# Mutating an antibody Fv against MtrA

The target was the HTH araC/xylS-type domain of the transcriptional regulator MtrA from Neisseria gonorrhoeae.

Target sequence: KRLGHLIQKVIDKPEDEWNIDKMVAAANMSRAQLMRRFKSQVGLSPHAFVNHIRLQKGALLLKKTPDSVLEVALSVGFQSETHFGKAFKRQYHVSPGQYRKE

Starting Fv, with heavy (HC) and light (LC) chains each numbered sequentially: VH: QVQLVQSGAEVKKPGASVKVSCKAFGYIFGIFAIHWVRQAPGQGLEWVGWILQYFGDTRYAQKFQGRVTMTRDTSISTAYMELSRLRSDDTAVYYCAREYHAGSYYFASWGQGTMVTVSS VL: DIQMTQSPSSVSASVGDRVTIACQASQYVDDNVNWYQQRPGKAPQLLIYKISNLFSGVPSRFSGSGSGTDFTLTINSLQPEDFATYYCQQLSGRPSTFGGGTKLEIK

Backbone model:
């Protein structure tokens, strides 16, 4: 359940700084164990997982709030609208603006 | 390994509602959307909608807007699809399916299907 | 909604044959086209994702190609276990939609 604890923390505050050291500490397991557990249980690296959750929260905010795409991107932890937009389109196959209109 | 186990077959009358459950097993907790796809006897696959497990965001095919509600209970790793005002042409096998990668929308894991029969 | 039109709706073939199934989108779709196999009484199984990528464990006799609005699934050297129904799926538009299916029958 140590992986579950880390997952919940990331879901609660995806915008926080989630470097590998912080994730290892939160999961209370070795770096190797963490990488193995993410591969087997999630199918993503820890970094990719954090970005995926940031994008999920971003998708919700696009639907539920009038915030600009830039405001959403920054609020979920991306450093720029451009990086958010690229990652969002890769994950959802539409731009953030288009996602909002649907 | 990932396993999706659905509730059992249902027989309903026109005008009733049905709620199908889909319980996830393995190493999946909430980061993957659950999609619902139905298949009428002898017919093709029809996408009904999706739900994001942790955030609860939903999208439904236009055909089902107003009649379908997708929910989840993350504490028991279970997604639900409820279809109301049933008609005979809602008779189908209803599948839940999970994305292979988070956000990928290609379905490597499928439930066994739930037959819903609407008899007049 | 993006409509996916599969052809043919059915095809009869013999073991060893090469079979090609086409799928046409009603509007441009990026690389977001997948293919599924469904055996009678079973849930669909993923074969190909993003036009041409074989899913883990899928035999190399399956291949996918296409771009824009026109996509194909090819089965080289048909085997007895390949007699099933095949569906394409697009993900570029929402909602995601499936083709009508192609039933592959033994001749």
């Amino acid at each position: 359940k140590r992986l579950g604890h880390l997952i919940q923390k990331v879901i609660d505050k995806p915008e926080d700084e989630w470097n590998i050291d912080k994730m290892v500490a939160a999961a209370n397991m070795s770096r190797a164990q963490l990488m193995r557990r993410f591969k087997s249980q999630v199918g993503l690296s820890p970094h990719a997982f954090v970005n995926h959750i940031r994008l999920q929260k971003g998708a919700l905010l696009l639907k539920k709030t009038p915030d600009s795409v830039l405001e959403v991107a920054l609020s979920v932890g991306f450093q720029s609208e451009t990086h958010f937009g690229k990652a969002f389109k890769r994950q959802y196959h539409v731009s953030p603006g288009q996602y909002r209109k649907e | 390994q990932v396993q999706l186990v659905q509730s059992g077959a249902e027989v309903k009358k026109p005008g009733a509602s049905v709620k199908v459950s889909c319980k996830a097993f393995g190493y999946i907790f909430g980061i993957f959307a659950i999609h619902w796809v139905r298949q009428a006897p002898g017919q093709g696959l029809e996408w009904v909608g999706w739900i994001l497990q942790y955030f609860g965001d939903t999208r439904y095919a236009q055909k089902f807007q107003g009649r379908v509600t997708m929910t989840r209970d993350t504490s028991i790793s279970t997604a639900y699809m409820e279809l109301s005002r049933l008609r005979s042409d809602d008779t189908a096998v209803y599948y839940c399916a999970r994305e292979y990668h988070a956000g990928s929308y290609y379905f490597a894991s499928w439930g066994q299907g739930t037959m819903v029969t609407v008899s007049s | 909604d993006i409509q996916m039109t599969q052809s043919p709706s059915s095809v009869s073939a013999s073991v060893g044959d090469r079979v090609t199934i086409a799928c046409q989108a009603s509007q441009y779709v990026d690389d977001n086209v997948n293919w599924y196999q469904q055996r009678p009484g079973k849930a669909p199984q993923l074969l190909i994702y993003k036009i041409s990528n074989l899913f883990s464990g899928v035999p190399s006799r399956f291949s996918g190609s296409g771009s824009g609005t026109d996509f194909t699934l090819t089965i080289n050297s048909l085997q007895p276990e390949d007699f099933a129904t095949y569906y394409c799926q697009q993900l570029s538009g929402r909602p995601s939609t499936f083709g009508g299916g192609t039933k592959l029958e033994i001749k």

Every structure and every verdict on binding here came from prediction, not measurement.

## Step 1: HC Y54A

HC Y54A made predicted binding much stronger and gave a new incumbent. The tyrosine, in CDR-H2, had rested against target I11. With alanine there, the backbone hydrogen-bonded to target Q56, and nearby HC D57 settled against target L60. The ring had probably been too bulky to let the loop seat closely.

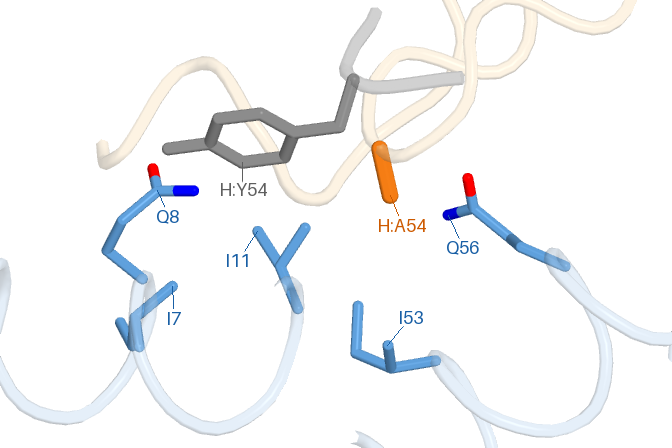
HC Y54A near target I7, I11 and Q56, with the old side chain gray, the new one orange and target residues blue. Only one of the repeated predictions is pictured each time, with dashes for its possible hydrogen bonds; the text follows the consensus of the predictions, so the two can differ.

## Step 2: HC H101D, A102P and G103R

Relative to the incumbent, this CDR-H3 trio was predicted to bind worse, and it was dropped. HC D101 only grazed target L44, while HC P102 kept the alanine's contacts with target L44 and H52. HC R103 reached target L44 but lay near target R90, and HC I31 lost its backbone hydrogen bond to target Q56. Charge repulsion or a proline-stiffened loop could have been responsible.

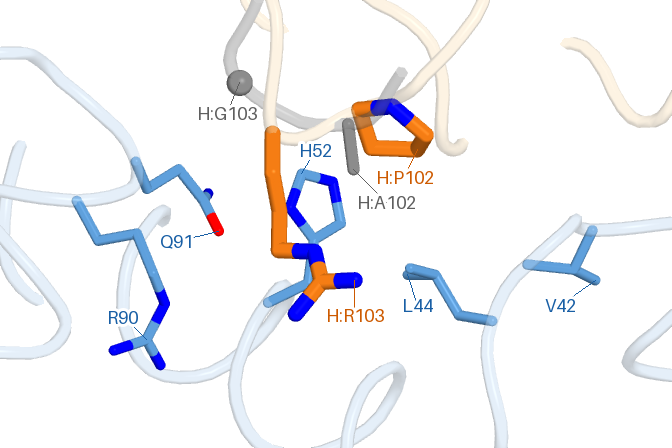
HC A102P and G103R with target L44, H52 and R90.

## Step 3: HC G30L, HC A102L and LC D30Y

Taken as a set, these mutations appeared to favor binding in the model, and all were carried forward. In CDR-H1, HC L30 packed against target I11, which glycine had hardly reached. HC L102 met target L44 and H52 as alanine had, and LC Y30, like the aspartate, found no steady partner. Extra buried hydrophobic surface plausibly outweighed losing the HC I31 backbone hydrogen bonds and the contact between HC W50 and target Y92.

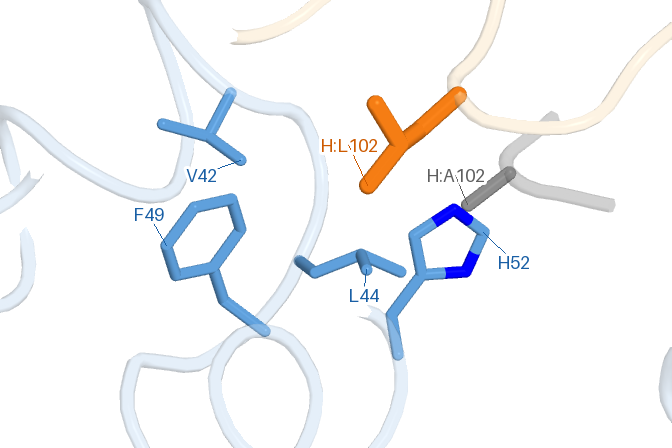
HC A102L among target V42, L44, F49 and H52.

## Step 4: HC L52I, LC N32L and LC G93L

The computed change in binding for this combination was a decrease, so the incumbent stayed. HC I52 preserved the leucine's contact with target Q56, LC L32 gained one with target H93, and LC L93 brushed target V94. HC R59 and HC Y105 even added hydrogen bonds to the target backbone, so the contacts did not explain the loss.

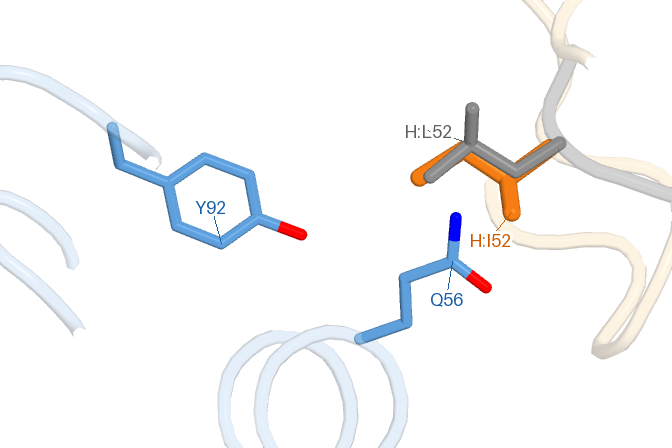
HC L52I beside target Q56 and Y92.

## Step 5: LC G93L

LC G93L alone weakened predicted binding and was discarded. The leucine, in CDR-L3, only skimmed target H93 and V94. HC R59 and HC Y105 gained contacts, but HC L52 left target Q56. Perhaps the loop needed glycine's flexibility; in any case, this mutation may have accounted for the previous loss.

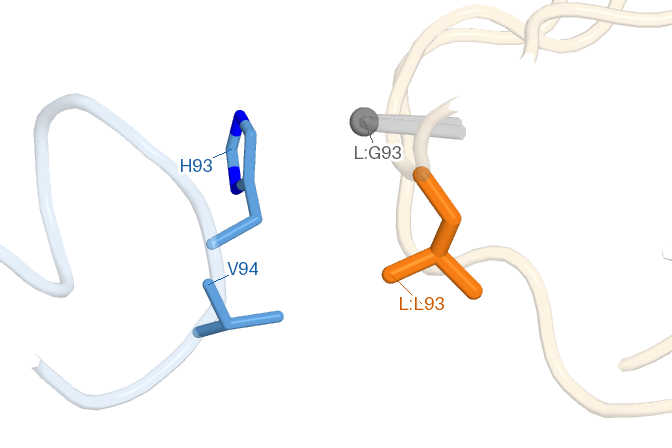
LC G93L next to target H93 and V94.

## Step 6: HC F55Y and D57Y

Against the incumbent, this pair was expected to bind far worse, and it was rejected. HC F55 had nestled among target I11, I53, Q56, K57 and L60; tyrosine added a hydrogen bond to the target I11 backbone but let go of target L60. HC Y57 hydrogen-bonded to target Y99, while target K63 lost both its salt bridge to HC D57 and its bond to the HC T58 backbone. The new hydrogen bonds apparently made poor compensation.

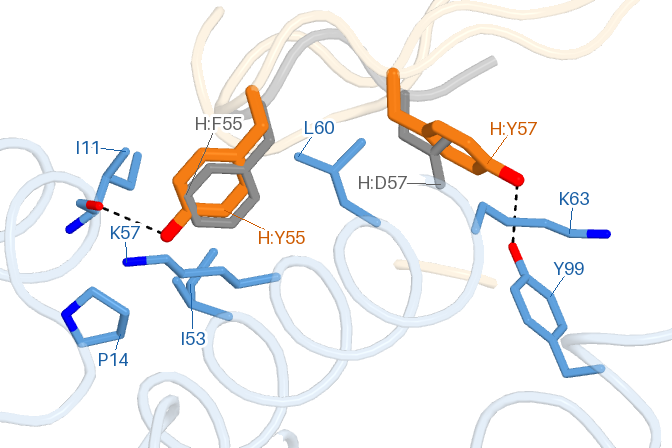
HC F55Y and D57Y with target I11, L60, K63 and Y99.

## Step 7: HC I31F and L102K

Together, these mutations appeared to disfavor modelled binding strongly, and neither was kept. HC F31 gained target L44 and H52 but lost target I7, and HC I28 moved from target L3 and I7 to Q41 and V42. HC K102 gave up target H52 and hydrogen-bonded to the target G43 backbone. The larger ring may have displaced CDR-H1, and a charge may have suited the greasy patch poorly.

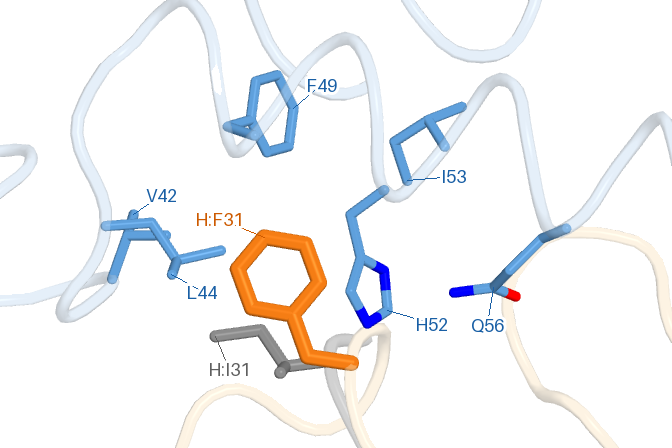
HC I31F near target V42, L44, F49 and H52, with the old binder laid onto the new pose.

## Step 8: HC I28H and L102Q

The predicted change in binding for this pair was essentially none, and the incumbent held. HC H28 kept target I7 but not L3, and HC Q102 lost the leucine's packing. Meanwhile HC I31 recovered its backbone hydrogen bonds to target H52 and Q56, and HC F32 met target H52, which may have balanced the losses.

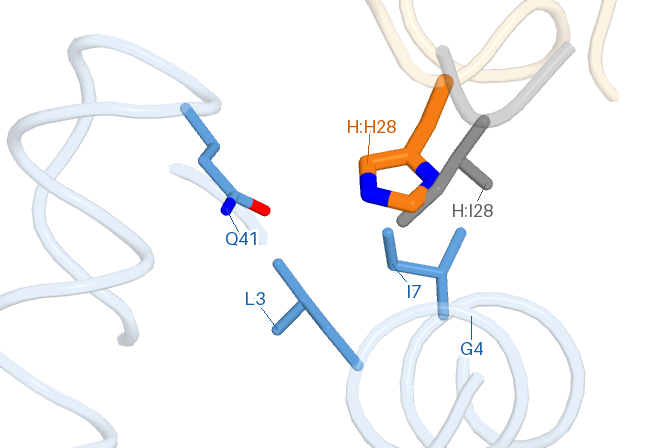
HC I28H with target L3, G4, I7 and Q41.

## Step 9: HC F55Y, R59H and L102Q

These mutations made computed binding weaker and were set aside. HC Y55 retained all the phenylalanine's partners this time, but HC H59 reduced a salt bridge with target E102 to simple packing, and HC Q102 scarcely reached target G43. Since that glutamine had been tolerated in step 8, suspicion fell on the lost charge pair or the added hydroxyl.

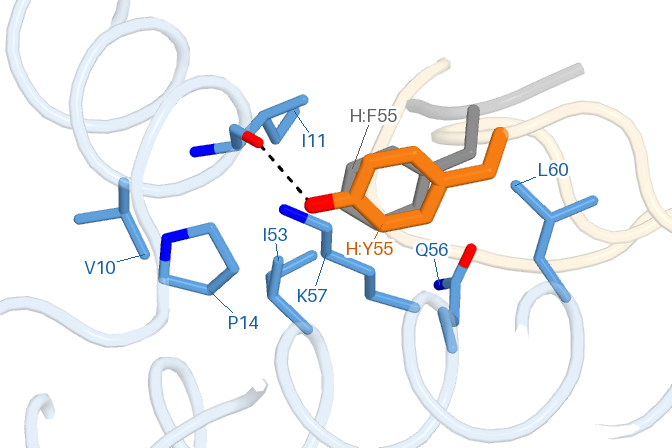
HC F55Y among target I11, I53, Q56, K57 and L60.

## Step 10: HC I28L, F55W and D57L

Compared with the incumbent, this set was predicted to bind worse and went no further. HC L28 exchanged target L3 and I7 for Q41, while HC W55 kept the phenylalanine's neighbors. HC L57 lay against target A59 and L60 but could not pair with target K63, which again lost its bond to HC T58. Either set of lost contacts, or tryptophan's bulk, could have mattered.

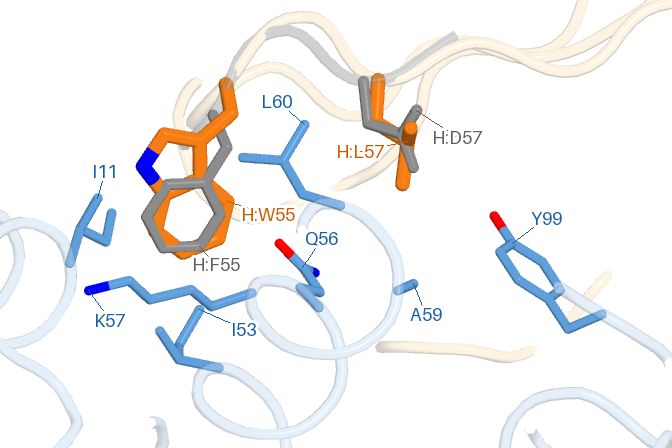
HC F55W and D57L with target I11, I53, A59 and L60.

## Step 11: HC I28T, F55L and L102M

As a group, these mutations appeared to disfavor predicted binding heavily, leaving the incumbent in place. The Fv could not be placed reliably, so there were no new contacts to interpret. Altering hydrophobic contacts in all three HC loops at once may have removed too much anchorage.

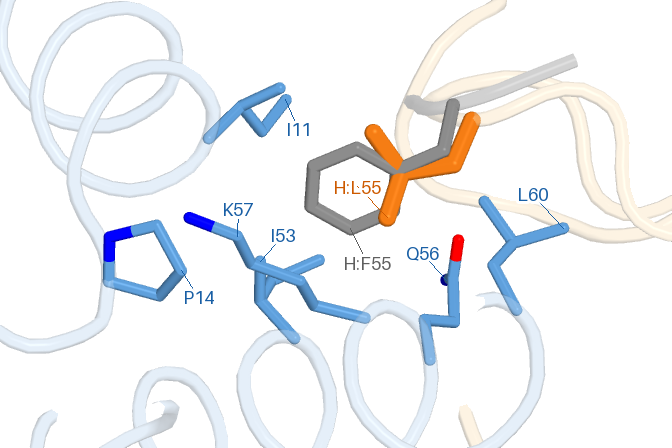
HC F55L with target I11, I53, Q56, K57 and L60.

## Step 12: HC L52I and G103R

The computed effect of this pair was an increase in binding, and both joined the incumbent. HC I52 still lay on target Q56. Where glycine had just brushed target H52, HC R103 packed along target L44, H52 and Q91 and hydrogen-bonded to the last. HC H101 also engaged target V42, G43 and the S40 backbone.

Arginine's long stem and polar tip seemed well matched to this site, though neither mutation was tested alone. Both had appeared in losing sets, so context probably mattered: here the arginine had different loop neighbors and no close approach to target R90.

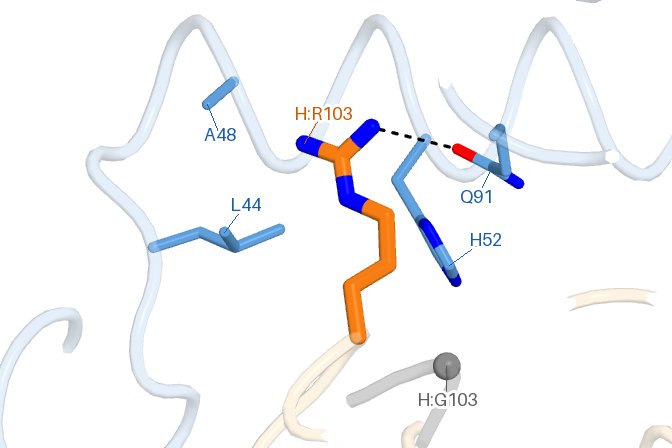
HC G103R against target L44, A48, H52 and Q91.

## Step 13: HC I52H, D57Y and R103L

This trio made predicted binding much weaker and was not adopted. HC H52 hydrogen-bonded to target Q56, and HC Y57 traded target L60 for Y99. HC L103 lost target L44 and the hydrogen bond to target Q91, and the new HC H101 contacts vanished. A loosened CDR-H3 was one likely cause, although HC D57Y had also featured in an earlier large loss.

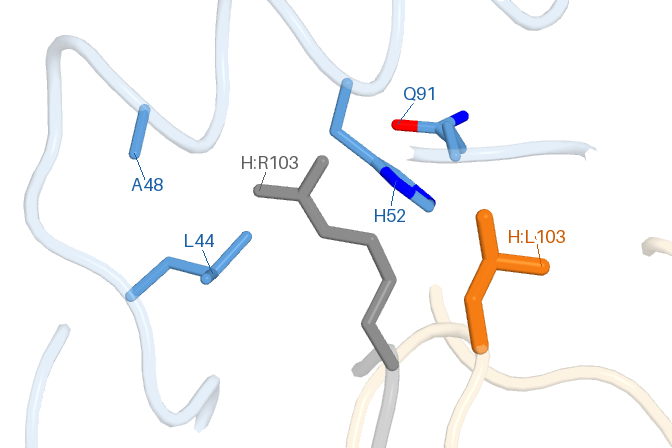
HC R103L beside target L44, A48, H52 and Q91.

## Step 14: HC L30Q, F55D and T58W

Relative to the incumbent, this combination was expected to bind far worse, and it was dropped. No trustworthy pose emerged to show why. HC T58 had lacked a steady partner, but HC L30 and HC F55 had both covered target I11, where burying polar or charged replacements would presumably be costly.

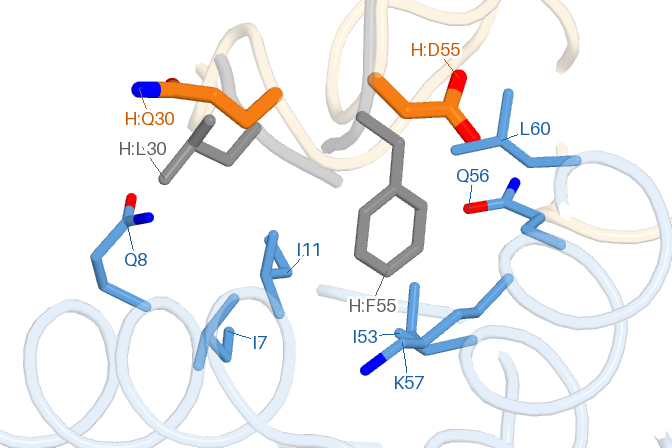
HC F55D and L30Q with target I7, I11, I53 and Q56.

## The final design

The design from step 12 was the best overall, with a confidently modelled interface and far better predicted binding than the start. It carried HC G30L, L52I, Y54A, A102L and G103R, plus LC D30Y.

Final sequence: VH: QVQLVQSGAEVKKPGASVKVSCKAFGYIFLIFAIHWVRQAPGQGLEWVGWIIQAFGDTRYAQKFQGRVTMTRDTSISTAYMELSRLRSDDTAVYYCAREYHLRSYYFASWGQGTMVTVSS VL: DIQMTQSPSSVSASVGDRVTIACQASQYVYDNVNWYQQRPGKAPQLLIYKISNLFSGVPSRFSGSGSGTDFTLTINSLQPEDFATYYCQQLSGRPSTFGGGTKLEIK

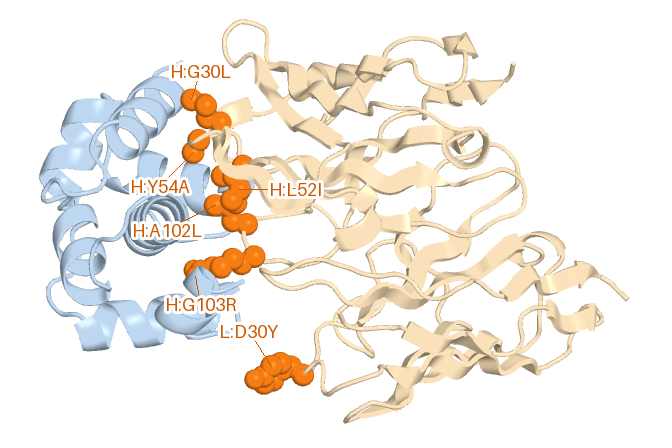
The whole final complex, with the target pale blue, the binder pale orange and side chains that differ from the start as orange spheres.

## What the predictions favored

The predictions favored hydrophobic cover from HC I28, L30, I31 and F32 across target L3, I7, I11, V42 and F49. In CDR-H2 they preferred a small residue at HC 54, the only gain isolated to one mutation, beside phenylalanine at HC 55 against target I11, I53, Q56 and K57. An aliphatic HC 52 and aspartate at HC 57 completed that loop, although the salt bridge to target K63 was absent from the final model.

In CDR-H3, they favored leucine at HC 102 on target V42, L44, F49 and H52, with glutamine tolerated in one pairing, and arginine at HC 103 reaching target Q91. HC Y105, LC Y30 and LC S92 gathered around target H93, while the positive LC R94 paired with target E102.

The clearest things to avoid were tyrosine at HC 54 and leucine at LC 93. Every set that replaced HC F55 or HC D57 also fared worse in the predictions, as did those replacing HC I31 or HC R59, though none of these positions was tested singly. Extra hydrogen bonds were no guarantee of better predicted binding when existing packing or charge pairs were given up.